Changing a minibinder against a Hymenobacter DinB family protein

The binder covered a largely helical surface of a DinB family protein from Hymenobacter, where histidines and charged side chains lay among nonpolar ones, bordered by loops and a hydrophobic patch on strands. All structures here were computed, and every verdict on binding was a prediction from a modeled interface, not a measurement.

Target sequence: MFSDSLTSRAGIPEALQRLEEMVSLLNTHFLSFSPTELEEASAPGKWSRKQLLGHLLDSAANNHRRFVLCQTEDGPHRMVAYQQDDWVRLGAYQATPAADLLTFWTLYNQQLMRLIAQIPAEALSNQVIFENGYTVTLGWLIEDYAMHLEHHVRQILQQ

Starting binder, 64 residues: MRELTEREKRKIAFEEVVEELGLDPYDSNNFFPLLEAFLEKGYTEKEFKQEYFEATDGKAAPWR

Here is the predicted structure of the unmutated complex.
């Protein structure tokens, strides 16, 4: 039961479609916000829209590494969580022009979609081990990446 | 007696799992234990992720 519930059932085409749709959606709307709307916190202690986009850049960088290492390492890839608040704080996203953030995020995710599309079907069952011992597959991780990205794109756009 | 929507039932189930296990959703080490307990209540992983992301503003999880 746990292995079935923790493994991905959605295909890679669905994850790629989700990524493509969210990249298109954010590109349609992100620069329509004013600079104040992009930089203000959504609530006290919460990230701004630019910080959320920066977090998605950090997520892309960390998952890029995982997607490759799951295919190259002998045995399961041992995943290390990162300090998300520190990465956003140190990432300089509030000081970065919004168009530059959007362009970088767009191009990086387009490259990740190319990488994902070329993963051999047999590699999707490669294992990823979390620090607490839970195990998922590379396919699961790819789907989770797309869901997390969609969640934050919709959060940025308040949809 | 007002009937609960399916979403309200799901949110209550999530809150019950959090209370029963005494696990803080903002601690990313708790994602999978909470998921396992939620699945045992008859919900799906997708439904868990929706409630978990809502409860944590999408910030907690070891895979992010």

The binder met this surface with helix 2, helix 3 and a C-terminal loop. Each candidate was made from, and compared with, the best design so far, called the incumbent.

1. E45R reversed the charge of a helix 3 glutamate that lay against target W140 and hydrogen-bonded to it. The candidate ranked lower than the start. It had no reliable pose, so losing that hydrogen bond was only a possible cause.

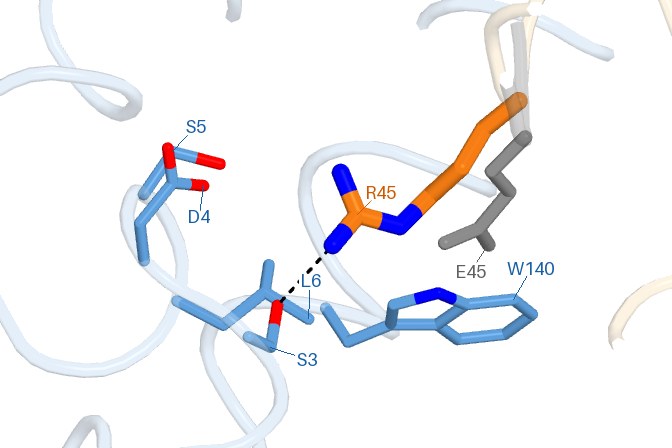
E45R near target W140, with the old side chain gray, the new one orange and target residues blue. These views use one predicted model apiece and draw its polar contacts as dashes; the text goes by what most predictions agree on, which may be fewer bonds.

2. E36R/E45R/K59D reversed three charges, at residues touching target F2, W140 and W47, respectively. This was predicted to impair binding. The model could not place the binder with confidence, and since E45R had already ranked lower alone, little could be learned about the other two changes.

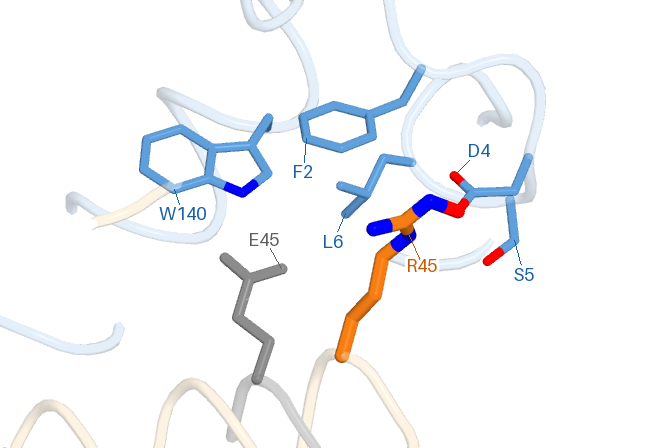
E45R with target F2, L6 and W140.

3. F32W/G58H/P62V enlarged a helix 2 phenylalanine nestled among target F130, Y134, V136 and W140. In the binder's loop, G58 had grazed target H148, H151 and H152, and P62 had grazed target A81. The result was a poorer predicted binder with no dependable pose. Crowding by tryptophan or altered loop geometry could each have been responsible.

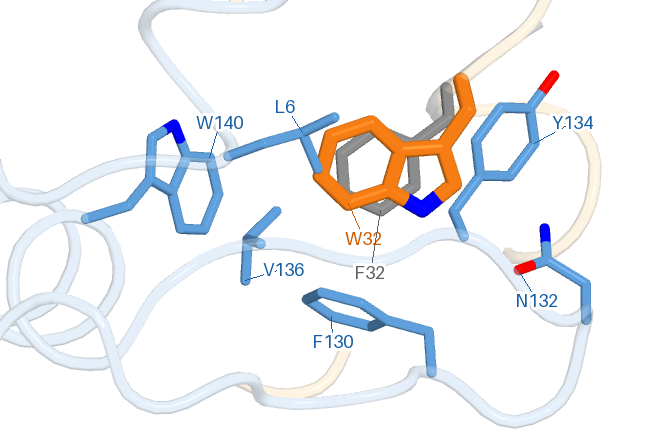
F32W among target F130, Y134, V136 and W140.

4. F32T/E40T/F53L removed two aromatic rings, that of F32 from the same patch and that of F53 from target H148 and H151. E40 had no lasting contact. The candidate was less likely to bind, by the model, and the start remained the incumbent. Its placement was uncertain, though smaller side chains plausibly buried less nonpolar surface.

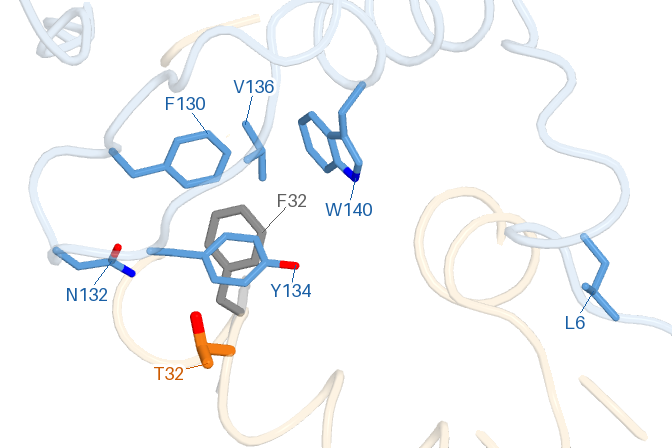
F32T with target F130, Y134, V136 and W140.

5. L35S/K46Y/W63Y changed a leucine with no regular target contact, a lysine resting on target M147, and a loop tryptophan that lay on target M79 and F130 and hydrogen-bonded to target D144. The candidate ranked higher and became the incumbent. Y46 kept target M147 and added packing and a hydrogen bond with target R18. Y63 lost the bond to target D144 but kept its other contacts and reached target V80, A81 and the backbone of E131. S35 stayed out of contact. The tyrosines probably helped by pairing a flat ring with a bonding hydroxyl, although no change was isolated.

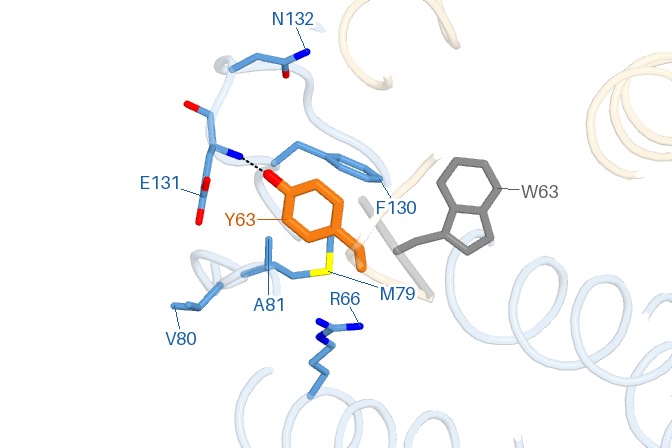
W63Y with target R66, M79, A81, F130 and E131.

6. F32M/E45R/A55L replaced the ring in the hydrophobic patch, the glutamate bonded to target W140, and a helix 3 alanine with no consistent contact. Together they were predicted to diminish binding sharply. No trustworthy pose emerged. Flexible methionine may have filled the patch less well than a rigid ring, but the other changes could have shared the blame.

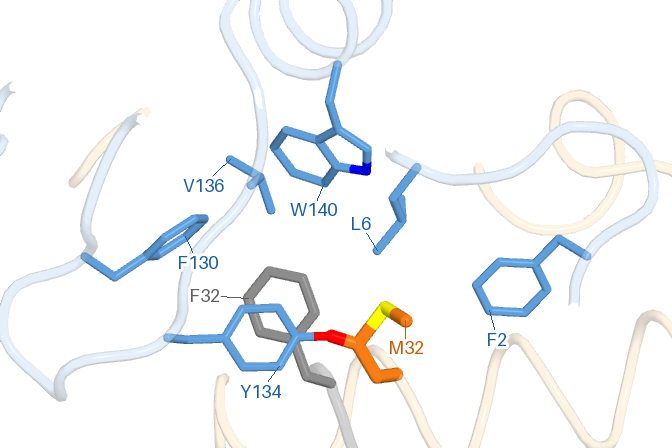
F32M beside target F130, Y134, V136 and W140.

7. A60P/A61L/R64E altered the C-terminal loop. A60 had no stable contact, the backbone of A61 bonded to target Q84, and R64 formed a salt bridge with target D144 while leaning on target H148. This was a better predicted binder, and all three changes were carried forward. P60 settled against target W47, H55, Q84 and H152, while L61 and E64 kept the existing backbone bonds. New ones linked binder D57 to target K46 and binder P62 to target Q84. Proline may have added packing and stiffened the loop enough to offset placing E64 near the like charge of target D144.

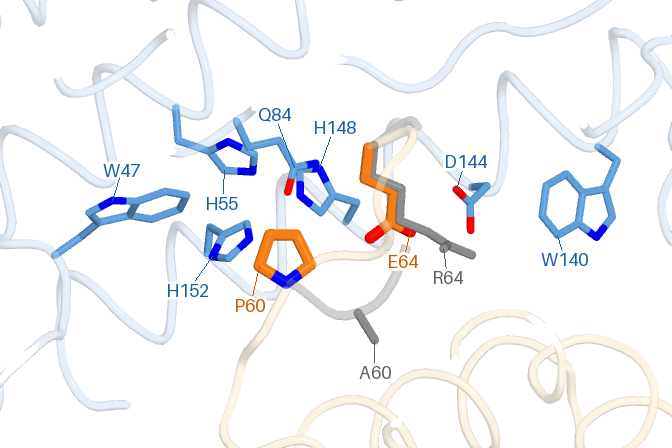
R64E and A60P with target W47, H55, Q84, D144 and H148.

8. F32W/E36W/P62Y put large aromatics at three sites. F32 had occupied the hydrophobic patch, E36 had brushed target M1 and Y134, and the backbone of P62 had bonded to target Y82 and Q84. The candidate ranked far lower and could not be placed reliably. Both candidates containing F32W had now lost, which hinted at a poor fit for tryptophan, but both had also removed P62.

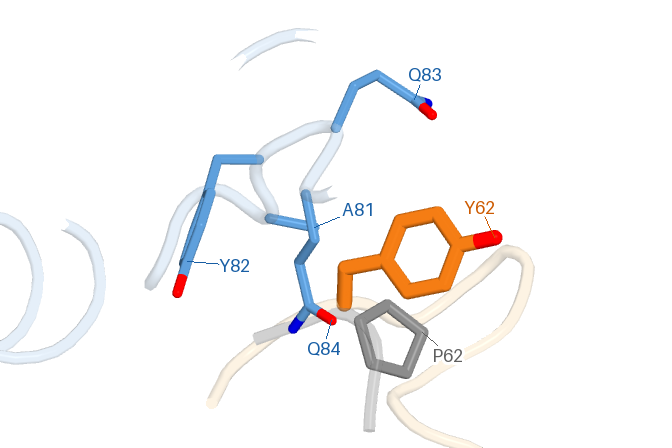
P62Y alongside target A81, Y82, Q83 and Q84.

9. P33N exchanged a helix 2 proline that sat against target Y134. The change was predicted to diminish binding. N33 made no persistent target contact, suggesting that the nonpolar proline ring suited the tyrosine better than a polar amide did.

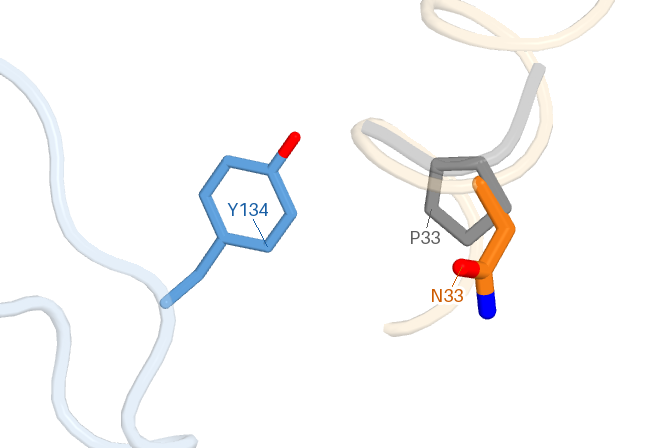
P33N next to target Y134.

10. F31Q/L61F/Y63S changed a phenylalanine on target W140, a leucine whose backbone bonded to target Q84, and a tyrosine that covered target M79 and F130 and bonded through its backbone to target R66. By the model, this candidate was much less likely to bind. The binder shifted: Q31 only skimmed target D144 and M147, F61 lost contact, and S63 turned to target D144 and H148. A new salt bridge from binder E64 to target R66 apparently could not make up for the lost aromatic packing and hydrogen bonds.

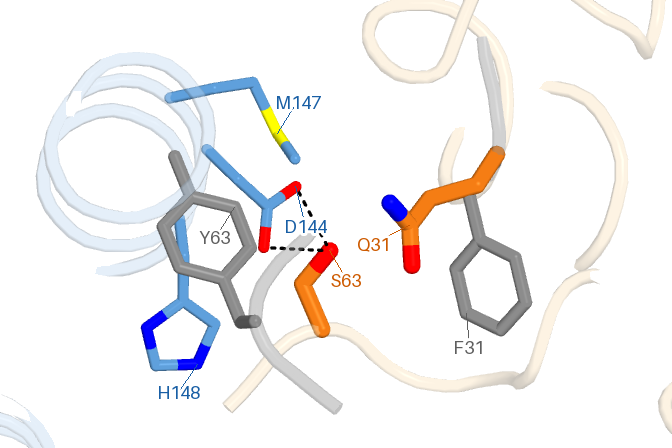
Y63S and F31Q near target D144, M147 and H148, with the old binder laid onto the new pose.

11. E36K/Y46D/Q50H replaced a glutamate lightly touching target M1 and Y134, a tyrosine spanning target R18, M147 and E150, and a glutamine against target H151. It gave a far poorer predicted binder. Neither K36 nor H50 held a contact. D46 kept target M147 and formed a salt bridge with target R18, but also came close to target E14. That repulsion and the missing ring may have outweighed the new ion pair.

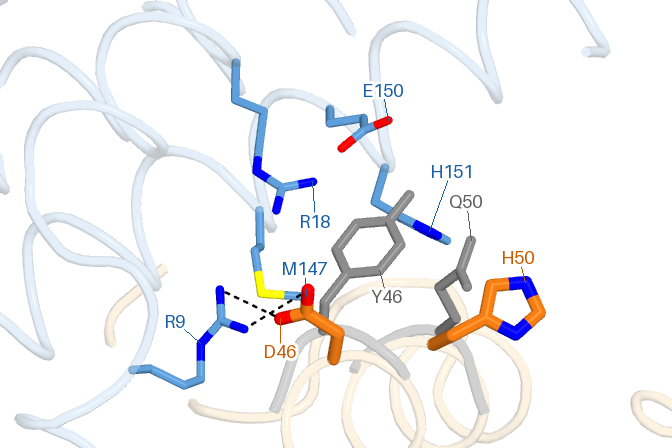
Y46D and Q50H with target R18, M147, E150 and H151.

12. F31L swapped the ring resting on target W140 for a branched aliphatic side chain. This alone was predicted to impair binding severely. L31 still touched target W140, yet the binder's loop, despite some new contacts, lost backbone bonds to target K46, Y82 and Q84. Packing between the two rings may have helped set the position of the whole binder.

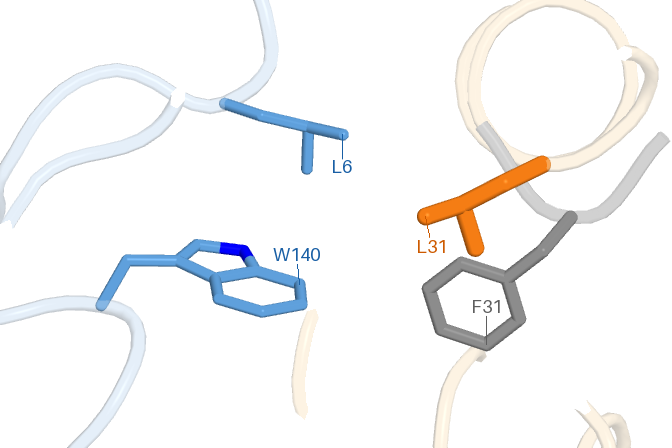
F31L with target L6 and W140.

13. N29L made a hydrophobic residue of a helix 2 asparagine that scarcely reached target N132. The candidate ranked far lower. L29 did rest against target N132, while elsewhere some contacts formed and others vanished, including that of binder P60 with target W47. These exchanges did not clearly explain so large a drop.

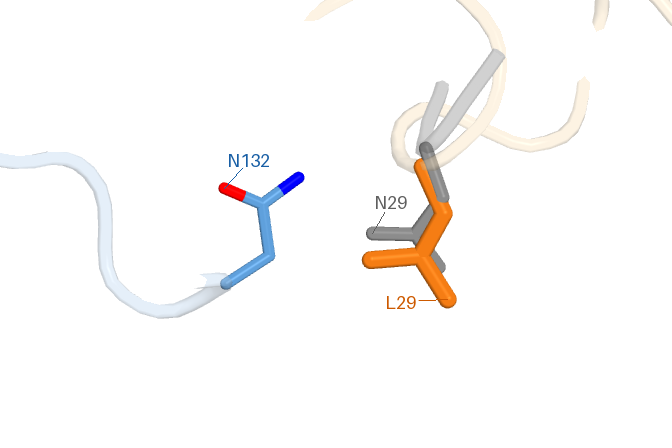
N29L beside target N132.

14. Y46L/K49L/E64F made three positions more hydrophobic. Y46 had hydrogen-bonded to target E150, K49 had formed a salt bridge with target D144, and E64 had sat near that same aspartate. The model rated the candidate less likely to bind. In a shifted pose, L46 met target R9 and M147, both L49 and F64 lay against target D144, and binder D57 lost its salt bridge to target K46. Covering a carboxylate while removing its charge partner was probably costly.

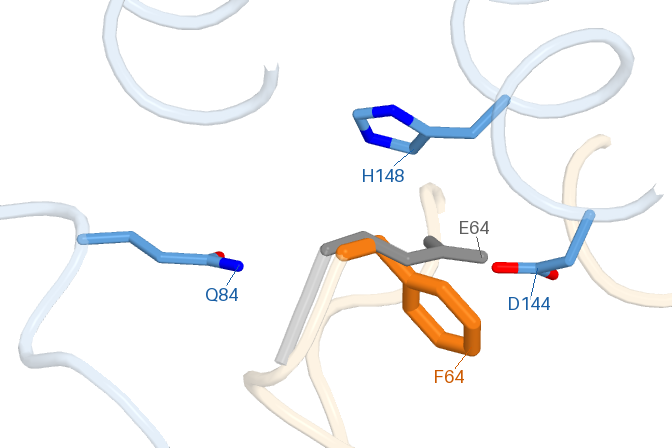
E64F with target Q84, D144 and H148.

15. E45R again replaced the glutamate hydrogen-bonded to target W140, this time in the design from candidate 7. It was predicted to boost binding, and the candidate became the incumbent. R45 stretched along target W140 and M147, bonded to the backbone of that tryptophan, and formed a salt bridge with target E143. Its long chain and positive tip seemed well suited to a nonpolar surface with an acidic edge. Because the same change had ranked lower in the starting design, its benefit presumably depended on the intervening changes, perhaps through a steadier pose.

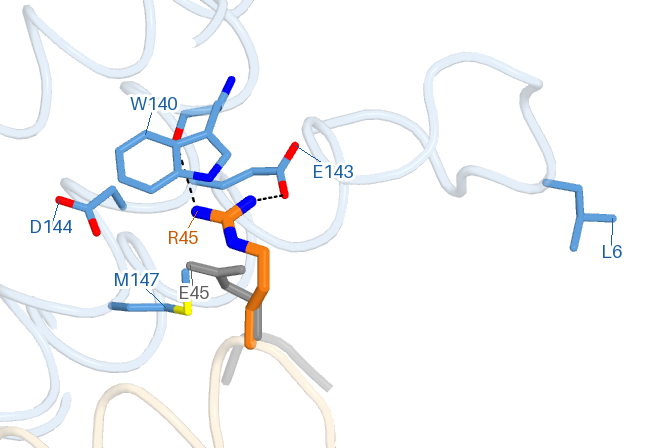
E45R with target W140, E143, D144 and M147.

16. F32Y added only a hydroxyl to the ring lodged among target F130, Y134, V136 and W140. The outcome was a much poorer predicted binder, without a credible pose. The patch probably offered neither room nor a bonding partner for the hydroxyl, and a close fit to phenylalanine would also agree with the earlier results for tryptophan, threonine and methionine.

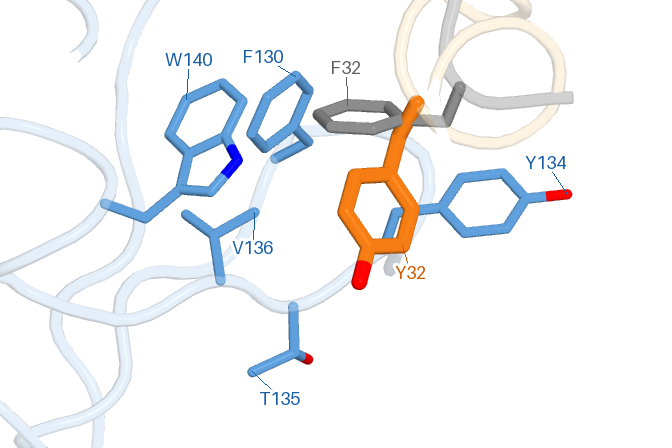
F32Y among target F130, Y134, V136 and W140.

17. N29Q/L61I/E64Y lengthened the asparagine near target N132 and changed two loop residues with backbone bonds, L61 to target Q84 and E64 to target S59 and Y82. The candidate ranked far lower. Its pose was too uncertain to show why, but as in candidate 14, removing the like charge near target D144 did not rescue the combination.

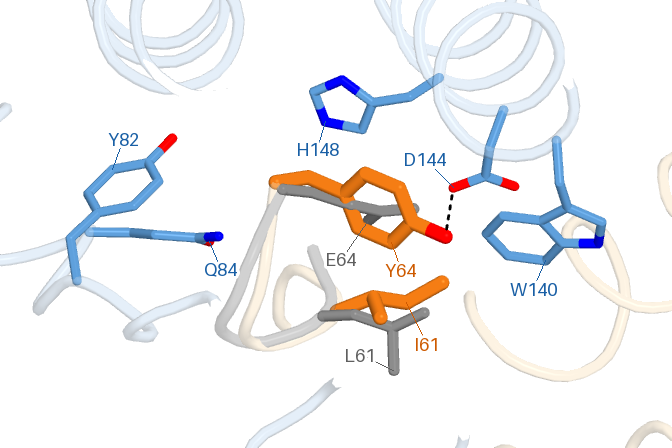
E64Y and L61I with target Y82, Q84, D144 and H148.

18. F31I put a beta-branched side chain in place of the ring on target W140. It was predicted to impair binding. I31 had no sustained contact, binder F32 lost target V136, and binder Y46 lost its packing with target R18 and its bond to target E150. As with leucine, an aliphatic residue here seemed to unsettle contacts well beyond its own.

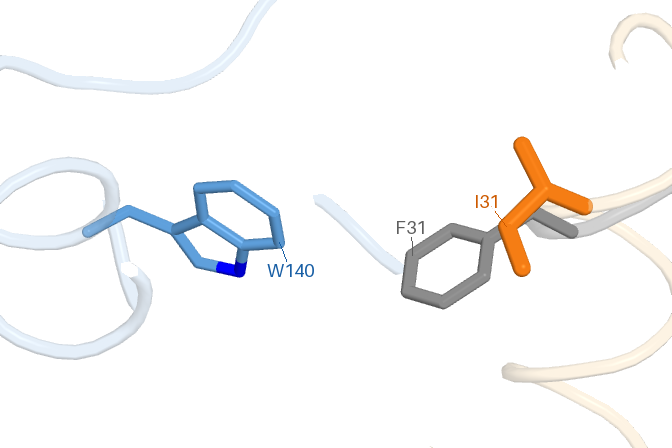
F31I next to target W140.

19. R45I substituted a shorter, nonpolar residue for the arginine engaging target W140, E143 and M147. The candidate was far less likely to bind, by the model, and its placement was unresolved. Isoleucine could supply neither the salt bridge nor the side-chain hydrogen bond, a likely reason for the loss.

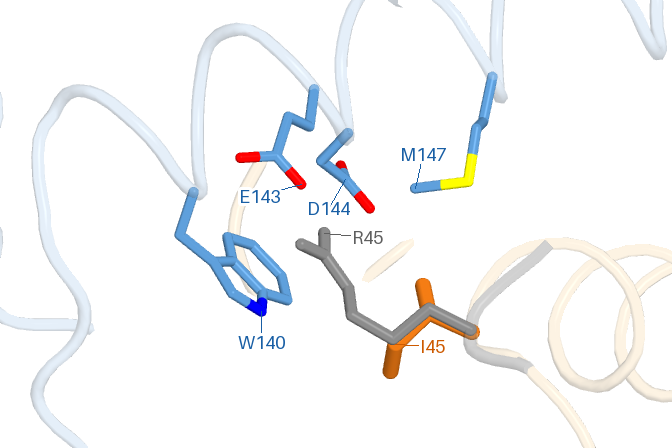
R45I laid onto the earlier design's pose, with target W140, E143, D144 and M147.

The best design overall was candidate 15, carrying L35S/E45R/K46Y/A60P/A61L/W63Y/R64E. It ranked far higher than the start, and its interface was predicted with confidence.

Final sequence: MRELTEREKRKIAFEEVVEELGLDPYDSNNFFPLSEAFLEKGYTRYEFKQEYFEATDGKPLPYE

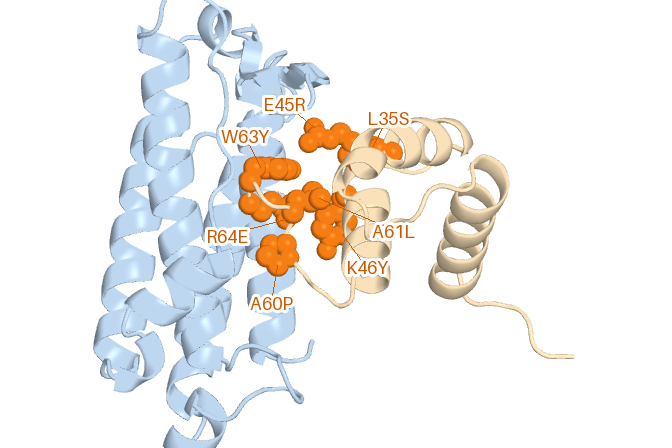
The final complex, with the target pale blue, the binder pale orange and side chains that differ from the start as orange spheres.

On binder helix 2, the predictions favored phenylalanine at 31, against target W140, and at 32, among target F130, Y134, V136 and W140. Even conservative replacements ranked lower. Single changes also supported keeping binder P33 and N29, although the asparagine's role remained unclear.

On helix 3, they favored side chains that combined packing with a polar interaction: arginine at 45 for target E143, once the other changes were present, tyrosine at 46 across target R18, M147 and E150, and lysine at 49 for target D144. Binder F53 covered target H151 and H152. In the loop, the favored design had prolines at 60 and 62, tyrosine at 63 on target M79 and F130, and backbone bonds to target K46, S59, R66, Y82 and Q84. Apart from position 45, these preferences came from grouped changes, and binder S35, L61 and E64 may simply have been passengers. The predictions argued against trading interface aromatics for small or polar residues, surrounding target D144 with nonpolar side chains, and accepting a new salt bridge at the cost of established packing.